Designing a nanobody against a plasmid stabilization protein

The target, a plasmid stabilization protein from the Parcubacteria group, offers a largely helical surface beside a strand, with greasy side chains scattered among charged and polar ones. A binder has to cover the greasy parts without stranding polar groups that would otherwise be satisfied by water.

Target sequence: MRRLLTTPRFDRRLETFLKRHPELTATVHRAMTVLTGERYPANFRTHKLGGILKGCLGASISFEYRIVFVLSPGTICFIDIGTHDEVYR

Starting nanobody: QVQLVETGGGLVQPGGSLKLSCAASGSTSSILNMGWYRQAPGKQRELVATMNKFGMELSEDSVKGRFTISRDNAKNTVYLQMNSLKPEDTAVYYCNAFVRARRIQTYWGQGTQVTVSS

Backbone model:
């Protein structure tokens, strides 16, 4: 399993997100845990991002919400969380 | 800065029960979420059940009605009561915690073996 890292911005964005969506706390933490692993569920629809987010990956937490992260050997760093429009543009 | 220690695993017959405990020590006031994952041989680690500090929980469909997660906030301990155990519940059970220190971090216990077999 990869070591889990975050940025200060992600920590603030997650805190704000979970204050607005407290019912999603366990769902988000489960998603972050699964993303430290080797194989990702198909319903995450994990894919490479382009443009300003080149080098990042995006995954679906739910129909509306996305999480953005960077993979490196032995680590995953979480960058952003929010709606599709908030995180992809 | 958080240590997690699981206890309660073992060998049990189908239909039996076990209660797992996970005690957290260290900087425990910053724990956001605690819970249980399991990993069977050749499979990825999967969610069993989690509970945040406010008692909101999530559990895997295959264990609903059979497994109950609970928490003793005074002891920073989470429990997994496992009833009606089946051979497919055989796995190493890991305690997990999400913690808000300077950054959000995750911690794992060493795991405890649960074996359901005749």
């Amino acid at each position: 399993m990869r070591r889990l890292l975050t940025t200060p911005r992600f920590d603030r964005r997650l805190e704000t997100f979970l204050k607005r969506h407290p019912e999603l706390t366990a769902t988000v933490h489960r998603a972050m845990t699964v993303l430290t692993g080797e194989r990702y569920p198909a319903n995450f629809r994990t894919h490479k991002l382009g443009g300003i987010l080149k080098g990042c990956l995006g995954a679906s937490i739910s129909f509306e919400y996305r999480i953005v992260f960077v993979l490196s050997p032995g680590t995953i760093c979480f960058i952003d969380i929010g709606t599709h429009d908030e995180v992809y543009r | 800065q958080v240590q997690l220690v699981e206890t309660g695993g073992g060998l049990v017959q189908p239909g039996g029960s076990l209660k797992l405990s996970c005690a957290a020590s260290g900087s425990t006031s910053s724990i956001l979420n605690m819970g249980w994952y399991r990993q069977a041989p050749g499979k990825q680690r999967e969610l069993v059940a989690t509970m945040n500090k406010f008692g909101m929980e999530l559990s895997e469909d295959s264990v609903k009605g059979r497994f109950t997660i609970s928490r003793d906030n005074a002891k920073n301990t989470v429990y997994l009561q496992m009833n009606s155990l089946k051979p497919e519940d055989t796995a190493v059970y890991y305690c997990n915690a999400f913690v808000r220190a300077r950054r959000i971090q995750t911690y794992w216990g060493q795991g405890t073996q649960v074996t359901v077999s005749s």

Residues are numbered sequentially along each chain, rather than by an antibody scheme, and the CDRs are the nanobody's variable loops. Every structure and binding verdict here comes from computation, with nothing measured. Each mutant is built on the running best and compared with it.

Mutant 1. Q: M56 in the binder's CDR2 rests against target P22 and E23. How is predicted binding affected by M56A?
A: Negatively, by a wide margin, and the starting design stays. The mutant has no dependable modelled position on the target. Trimming methionine to a methyl group may remove support that this version of the binder needs.

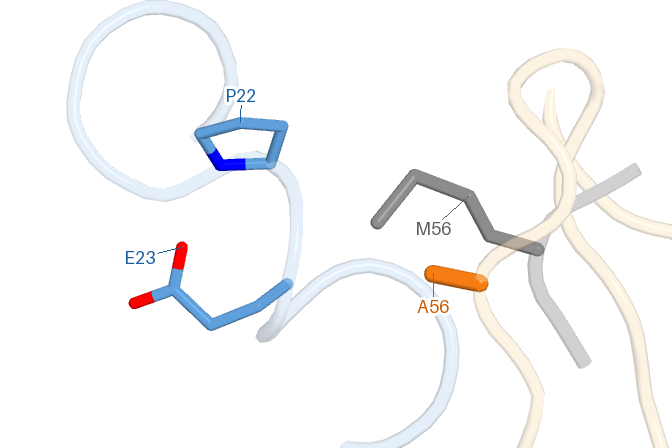
M56A beside target P22 and E23, with the old side chain gray, the new one orange and the target's residues blue. Here and below, any dashes link polar atoms that lie close in one sampled model; a bond that most other predictions lack is treated as absent in the text.

Mutant 2. Q: Binder M56 lies against target P22 and E23, while T106 in CDR3 touches L4 on the target's strand. Is M56A/T106L predicted to bind more tightly than the running best?
A: Yes, it is predicted to bind more tightly, and both changes are carried forward. A56 makes no consistent contact, while L106 keeps the contact with target L4. Since M56A alone fares badly, T106L accounts for the rescue, probably because leucine is a better hydrophobic partner for L4 than threonine.

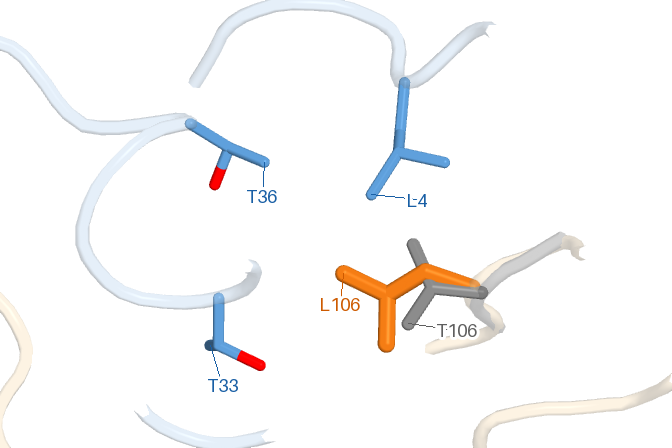
T106L with target L4, T33 and T36.

Mutant 3. Q: R102 in CDR3 only grazes target D11. Say we engineer R102S into the binder: is the prediction a gain, a loss or no real change in binding?
A: No real change is predicted, so the change is not kept. Serine also just brushes D11. Despite the nearby acid, this arginine's charge seems to contribute little.

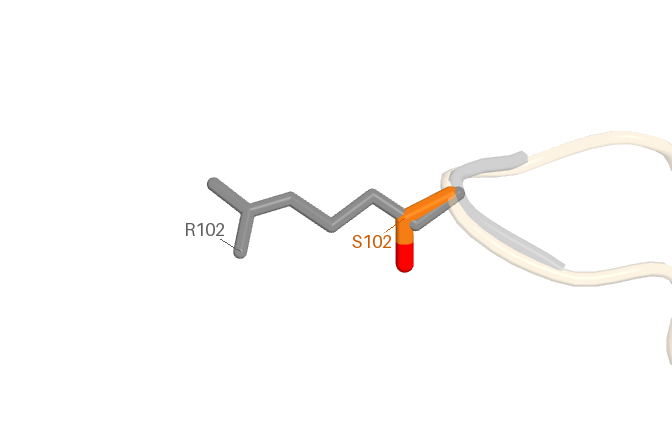
R102S, with no target residue close enough to be drawn.

Mutant 4. Q: Binder R102 skims target D11, and I104, also in CDR3, sits against target D11 and L14. True or false: R102W/I104L is expected to cost the binder some of its binding.
A: True, the predicted loss is large, and the pair is dropped. No reliable complex emerges. A bulky tryptophan or the different branching of leucine could disturb the loop, but the two effects cannot be separated.

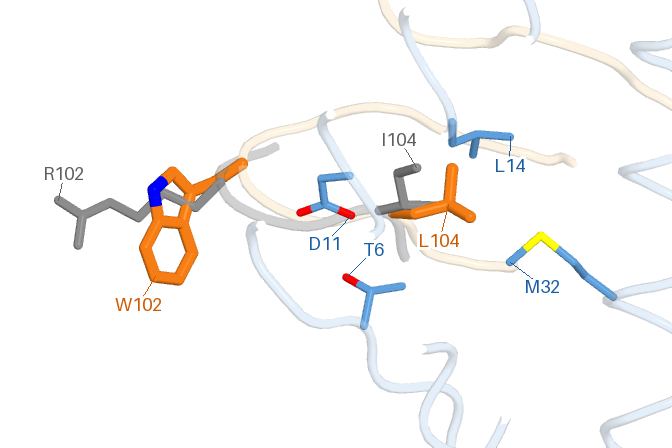
R102W/I104L with target T6, D11, L14 and M32.

Mutant 5. Q: R103 in the binder's CDR3 lies along target T7 and P8. How does R103M affect predicted binding?
A: Negatively, and strongly so; arginine stays. Methionine still touches T7 and P8, although binder L58 loses contact with target R30 elsewhere. The contacts hardly explain so large a fall. Losing a positive charge near target D11 is one possibility.

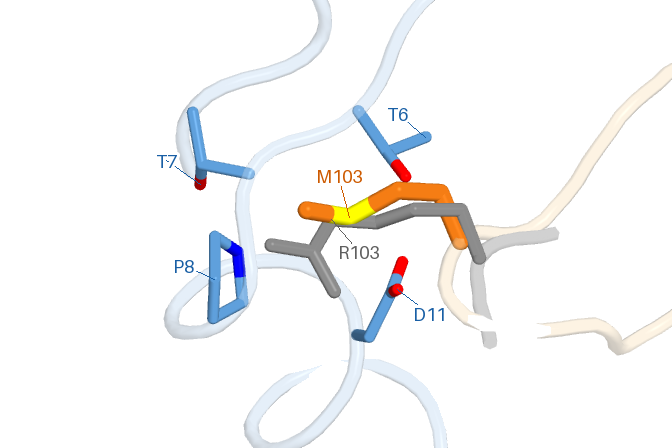
R103M with target T6, T7, P8 and D11.

Mutant 6. Q: In CDR3, binder R100 forms a salt bridge with target E15, and R103 meets target T7 and P8. Is R100I/R103V modelled to bind more tightly than the running best?
A: No; predicted binding is far weaker, and neither change is kept. The mutant's placement is uncertain. Short hydrophobic side chains cannot pair with the acidic face of this helix, a plausible cause, though neither change can be singled out.

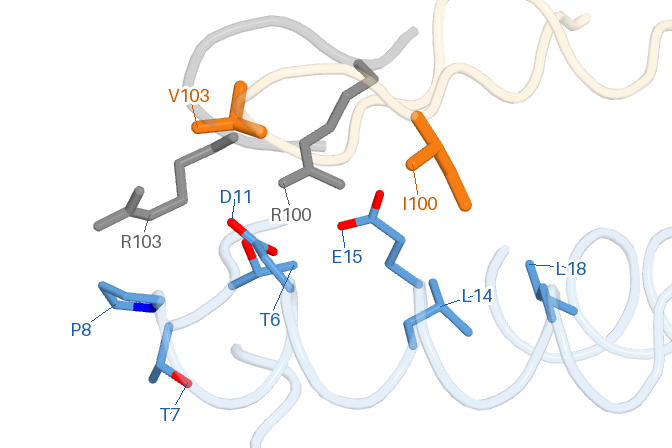
R100I/R103V with target T7, P8, D11 and E15 among the residues drawn.

Mutant 7. Q: F98 in the binder's CDR3 nestles against target L4, H29 and M32, and binder R100 pairs with target E15. Say we introduce F98T/R100H: gain, loss or no real change in computed binding?
A: A large computed loss, so the running best stands. No convincing bound arrangement is found. Threonine covers much less surface than phenylalanine, and histidine is shorter than arginine and mostly uncharged. Either could be responsible.

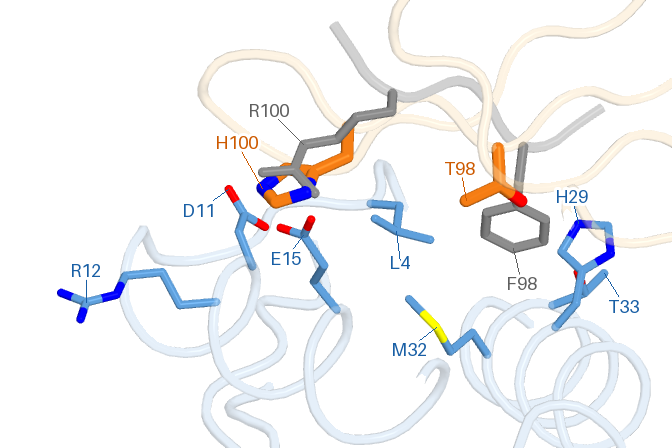
F98T/R100H with target L4, E15, H29 and M32 among the residues drawn.

Mutant 8. Q: Binder R103 touches target T7 and P8, and its neighbour I104 touches target D11 and L14. True or false: R103L/I104L is predicted to give up some binding.
A: True, much of the predicted binding is lost, and both changes are discarded. The model cannot place this mutant with confidence. Removing R103 is already costly in mutant 5, so I104L need not be the cause.

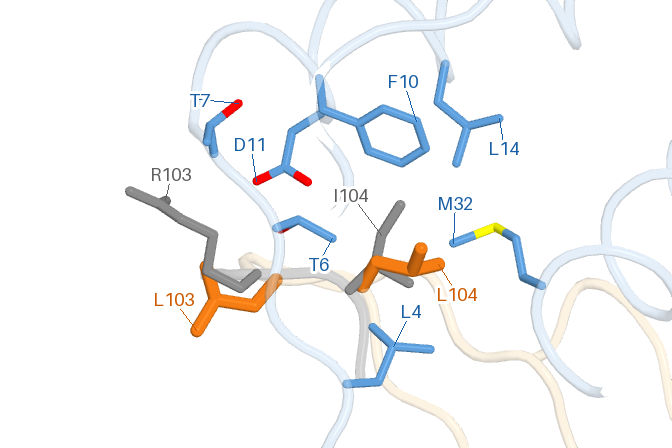
R103L/I104L with target T7, F10, D11 and L14 among the residues drawn.

Mutant 9. Q: L106 in the binder's CDR3 leans on target L4. What does L106G do to predicted binding?
A: It lowers it sharply, and leucine stays. No trustworthy complex results. Glycine removes the side chain and loosens the backbone, which fits the idea from mutant 2 that hydrophobic bulk helps here at this stage.

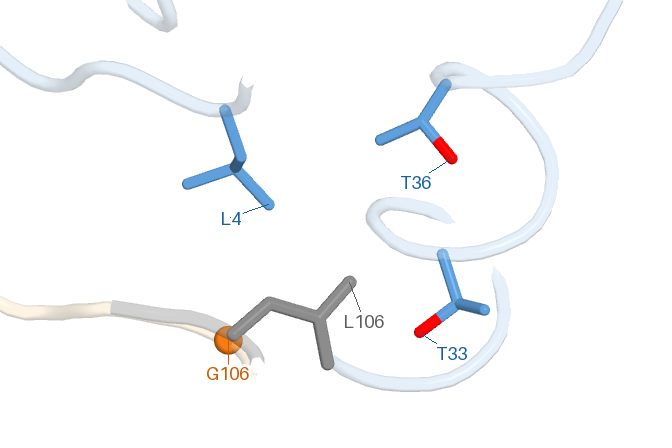
L106G with target L4, T33 and T36.

Mutant 10. Q: L58 in the binder's CDR2 lies against A26 and R30 on a target helix. Is the L58Q variant expected to bind more tightly than the running best?
A: Yes, tighter binding is predicted, and L58Q is carried forward. Glutamine still touches A26 and hydrogen-bonds to the target backbone at E23, T25 and A26. Its amide probably suits the start of a helix, where backbone groups lack their usual partners.

The binder also shifts. Its L32 reaches target E15, and its Y37 touches target H29 and hydrogen-bonds to target T33. Meanwhile binder Q44 loses its hydrogen bond to the backbone of target R39, and L106 leaves target L4. The gain may therefore reflect the whole rearrangement.

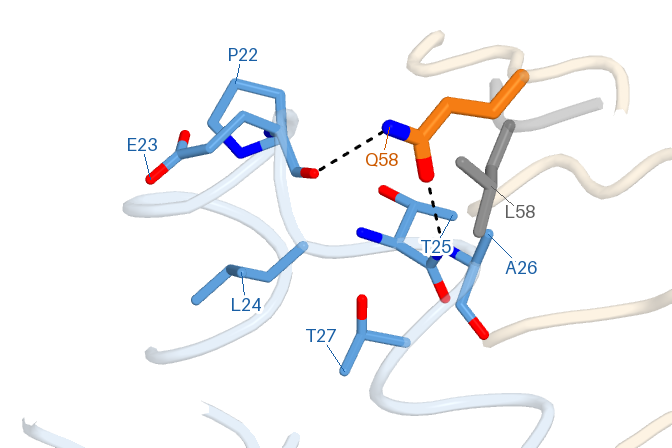
L58Q with target E23, T25, A26 and their neighbours, the old binder laid onto the new pose.

Mutant 11. Q: N33 in the binder's CDR1 touches target L18 and H29, and binder F98 touches target L4, H29 and M32. Say we make N33T/F98Y: does the model expect a gain, a loss or no real change?
A: A predicted gain, and both changes join the running best. Each new residue keeps its predecessor's contacts, and Y98 adds hydrogen bonds to the side chain and backbone of target T33. Binder Y37 gains a hydrogen bond to target H29, and I104 gains contact with target L14, while K53 and Q58 give up some contacts. Adding a hydroxyl while keeping the ring is an appealing explanation, but N33T may share the credit.

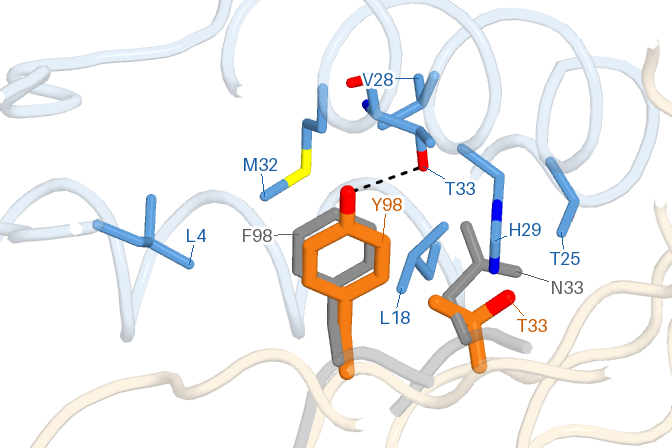
N33T/F98Y with target L4, L18, H29, M32 and T33 among the residues drawn.

Mutant 12. Q: Binder Q58 now hydrogen-bonds to the target backbone at E23 and A26. True or false: Q58N is predicted to weaken binding.
A: False; predicted binding is retained, though without a gain, so Q58 stays. The shorter asparagine scarcely reaches A26. Those hydrogen bonds thus appear dispensable in this design, a caution against crediting them alone for mutant 10.

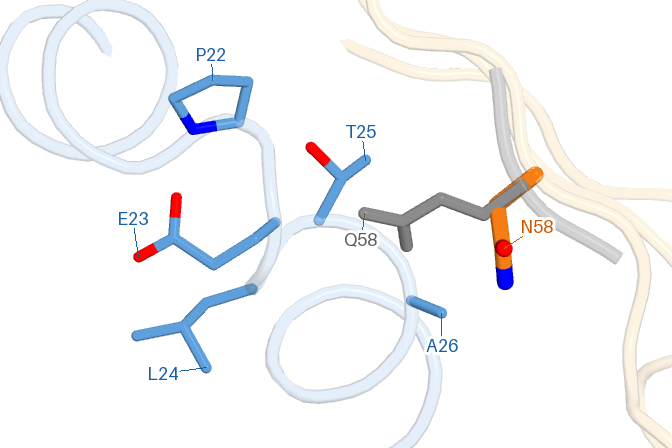
Q58N with target P22, E23, L24, T25 and A26.

Mutant 13. Q: Binder Y98 sits against target L4, H29 and M32 and hydrogen-bonds to target T33. How is computed binding affected by Y98W?
A: It isn't, really, and tyrosine stays. Tryptophan keeps that packing and a hydrogen bond to target T33, and extends to target T36 and F78. It loses the bond to the backbone of target T33, and binder G35 loses its bond to target H29, while other contacts form elsewhere. The site seems to accept a larger ring, with gains and losses roughly cancelling.

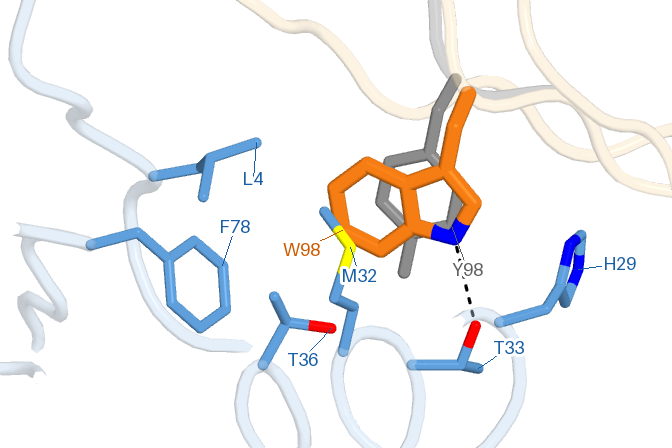
Y98W with target L4, H29, M32, T33, T36 and F78.

Mutant 14. Q: F54 in the binder's CDR2 covers target E15, L18 and K19, while binder Y98 engages target L4, H29, M32 and T33. Is F54L/Y98I predicted to bind more tightly than the running best?
A: No; predicted binding is much weaker, and the pair is dropped. L54 touches only target K19, and I98 only target H29. Binder G35 and N52 also lose hydrogen bonds, despite a few new contacts in CDR1. Smaller aliphatic side chains apparently cover too little, though the blame cannot be divided between them.

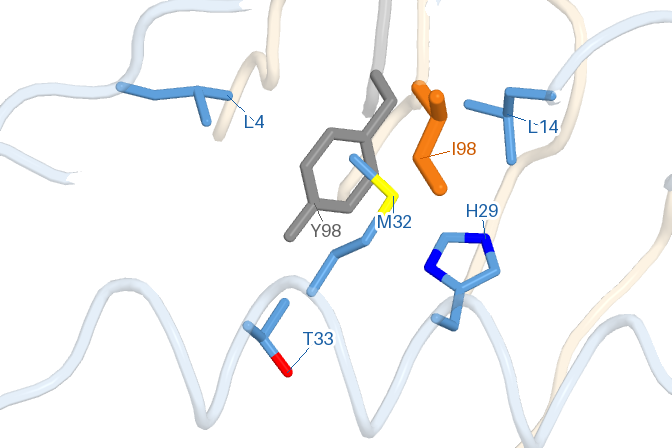
Y98I with target L4, L14, H29, M32 and T33.

Mutant 15. Q: T50 in the binder's CDR2 fits against target A26 and H29. Say we put in T50R: gain, loss or no real change in predicted binding?
A: A heavy predicted loss, so threonine stays. The mutant finds no credible position on the target. A long, charged arginine probably has too little room against this helix.

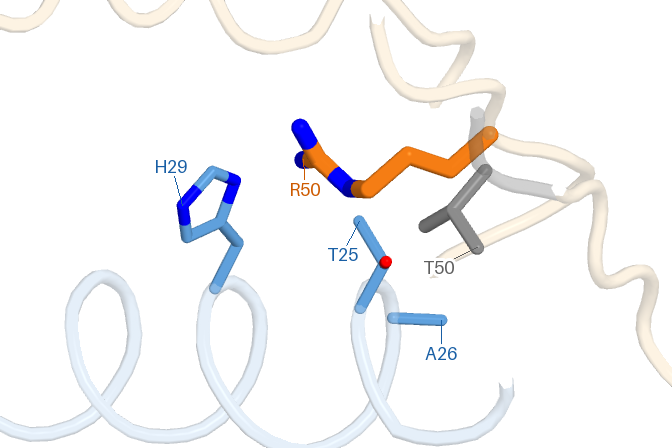
T50R with target T25, A26 and H29.

Mutant 16. Q: M34 in the binder's CDR1 makes only glancing contact with target H29. True or false: M34D is expected to cost some binding.
A: False; computed binding holds about level, and the change is not adopted. Aspartate is just as peripheral. Binder T33 gains a hydrogen bond to target H29 as G35 and Y37 lose theirs. Position 34 usually points into a nanobody's core, so a charge there could harm folding even with the interface intact.

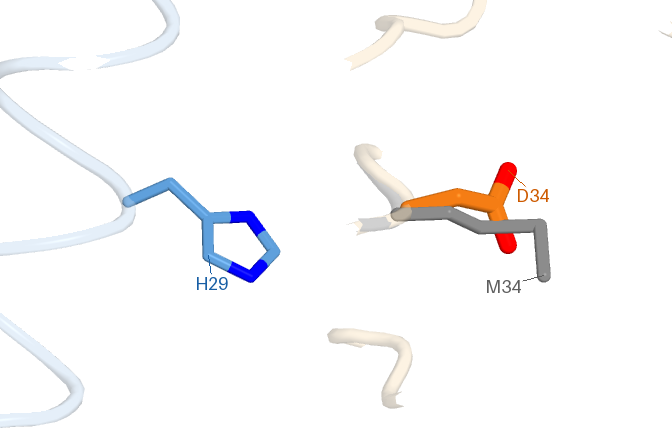
M34D with target H29.

Mutant 17. Q: N52 in the binder's CDR2 hydrogen-bonds to target T25 and the backbone of target L18, and N96 in CDR3 hydrogen-bonds to target H29. How does N52F/N96F affect predicted binding?
A: Very negatively, and neither change is kept. The modelled complex is unreliable. Phenylalanine cannot replace these hydrogen bonds and may crowd either site, but the two changes are not tested separately.

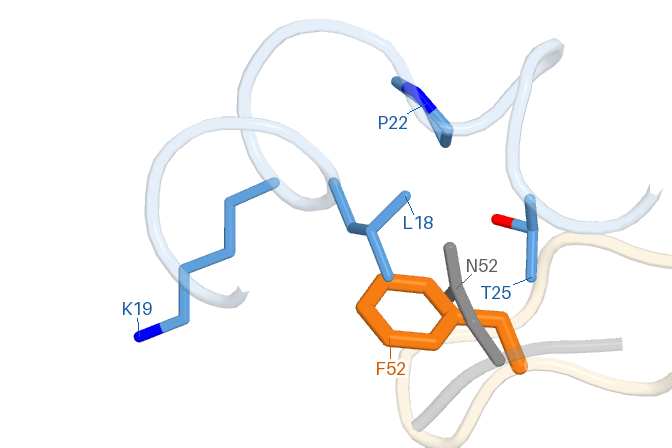
N52F with target L18, K19, P22 and T25.

Mutant 18. Q: Binder Y98 holds its ring against target L4, H29 and M32 and its hydroxyl near target T33. Is the Y98R variant expected to bind more tightly than the running best?
A: No; predicted binding is far weaker, and tyrosine stays. The mutant cannot be placed with any certainty. Arginine likely brings an unpaired charge into a largely hydrophobic patch that accommodates phenylalanine, tyrosine and tryptophan.

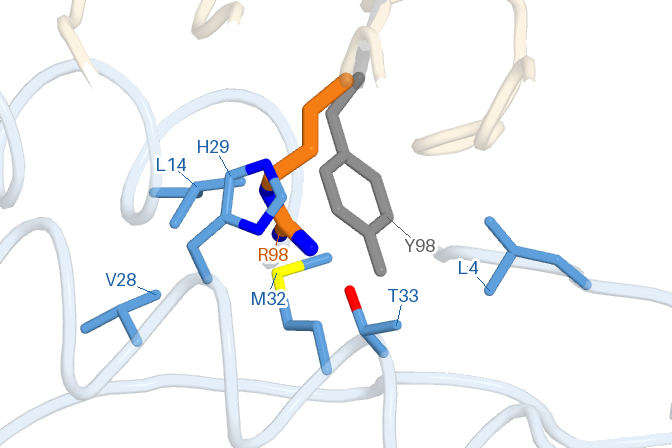
Y98R, laid onto the earlier design's pose, with target L4, H29, M32 and T33 among the residues drawn.

The best design overall is mutant 11, which carries N33T/M56A/L58Q/F98Y/T106L. It is predicted to bind far better than the start, with a confidently modelled interface.

Final sequence: QVQLVETGGGLVQPGGSLKLSCAASGSTSSILTMGWYRQAPGKQRELVATMNKFGAEQSEDSVKGRFTISRDNAKNTVYLQMNSLKPEDTAVYYCNAYVRARRIQLYWGQGTQVTVSS

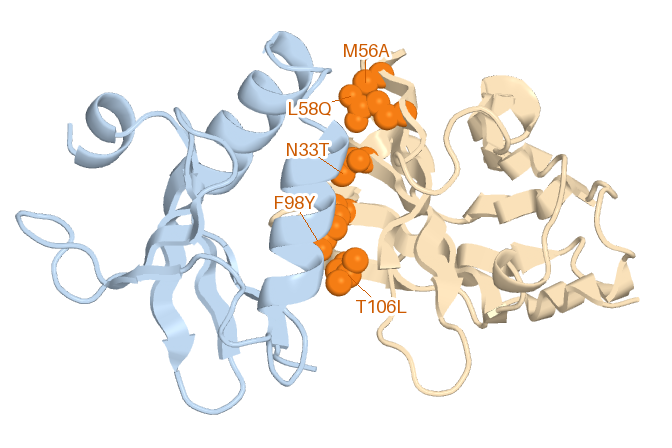
The whole final complex, with the target pale blue, the binder pale orange and the side chains that differ from the start as orange spheres.

So what does this target want from a binder? The predictions favor an aromatic ring at binder position 98, against target L4, H29 and M32, with tyrosine or tryptophan also bonding to target T33. Around target H29 and T25, they favor compact T33 and T50 on the binder and the hydrogen bonds of its Y37, N52 and N96. Binder F54 and I104 cover target L18 and L14, though their importance, like that of N52 and N96, is tested only in pairs of changes.

The target's acidic helix face appears to want positive partners: in the final model, binder K53 and R100 pair with E15, and R103 with D11. An amide suits binder position 58. Leucine is favored at 106, especially alongside A56, although its contact with target L4 does not survive the shift in position. Binder positions 34 and 102 offer little direct contact.

The predictions argue against arginine at 50 or 98, glycine at 106, and replacing the CDR3 arginines at 100 and 103 with hydrophobic residues. They also discourage shrinking the rings at 54 and 98 together, or putting phenylalanines at 52 and 96 together.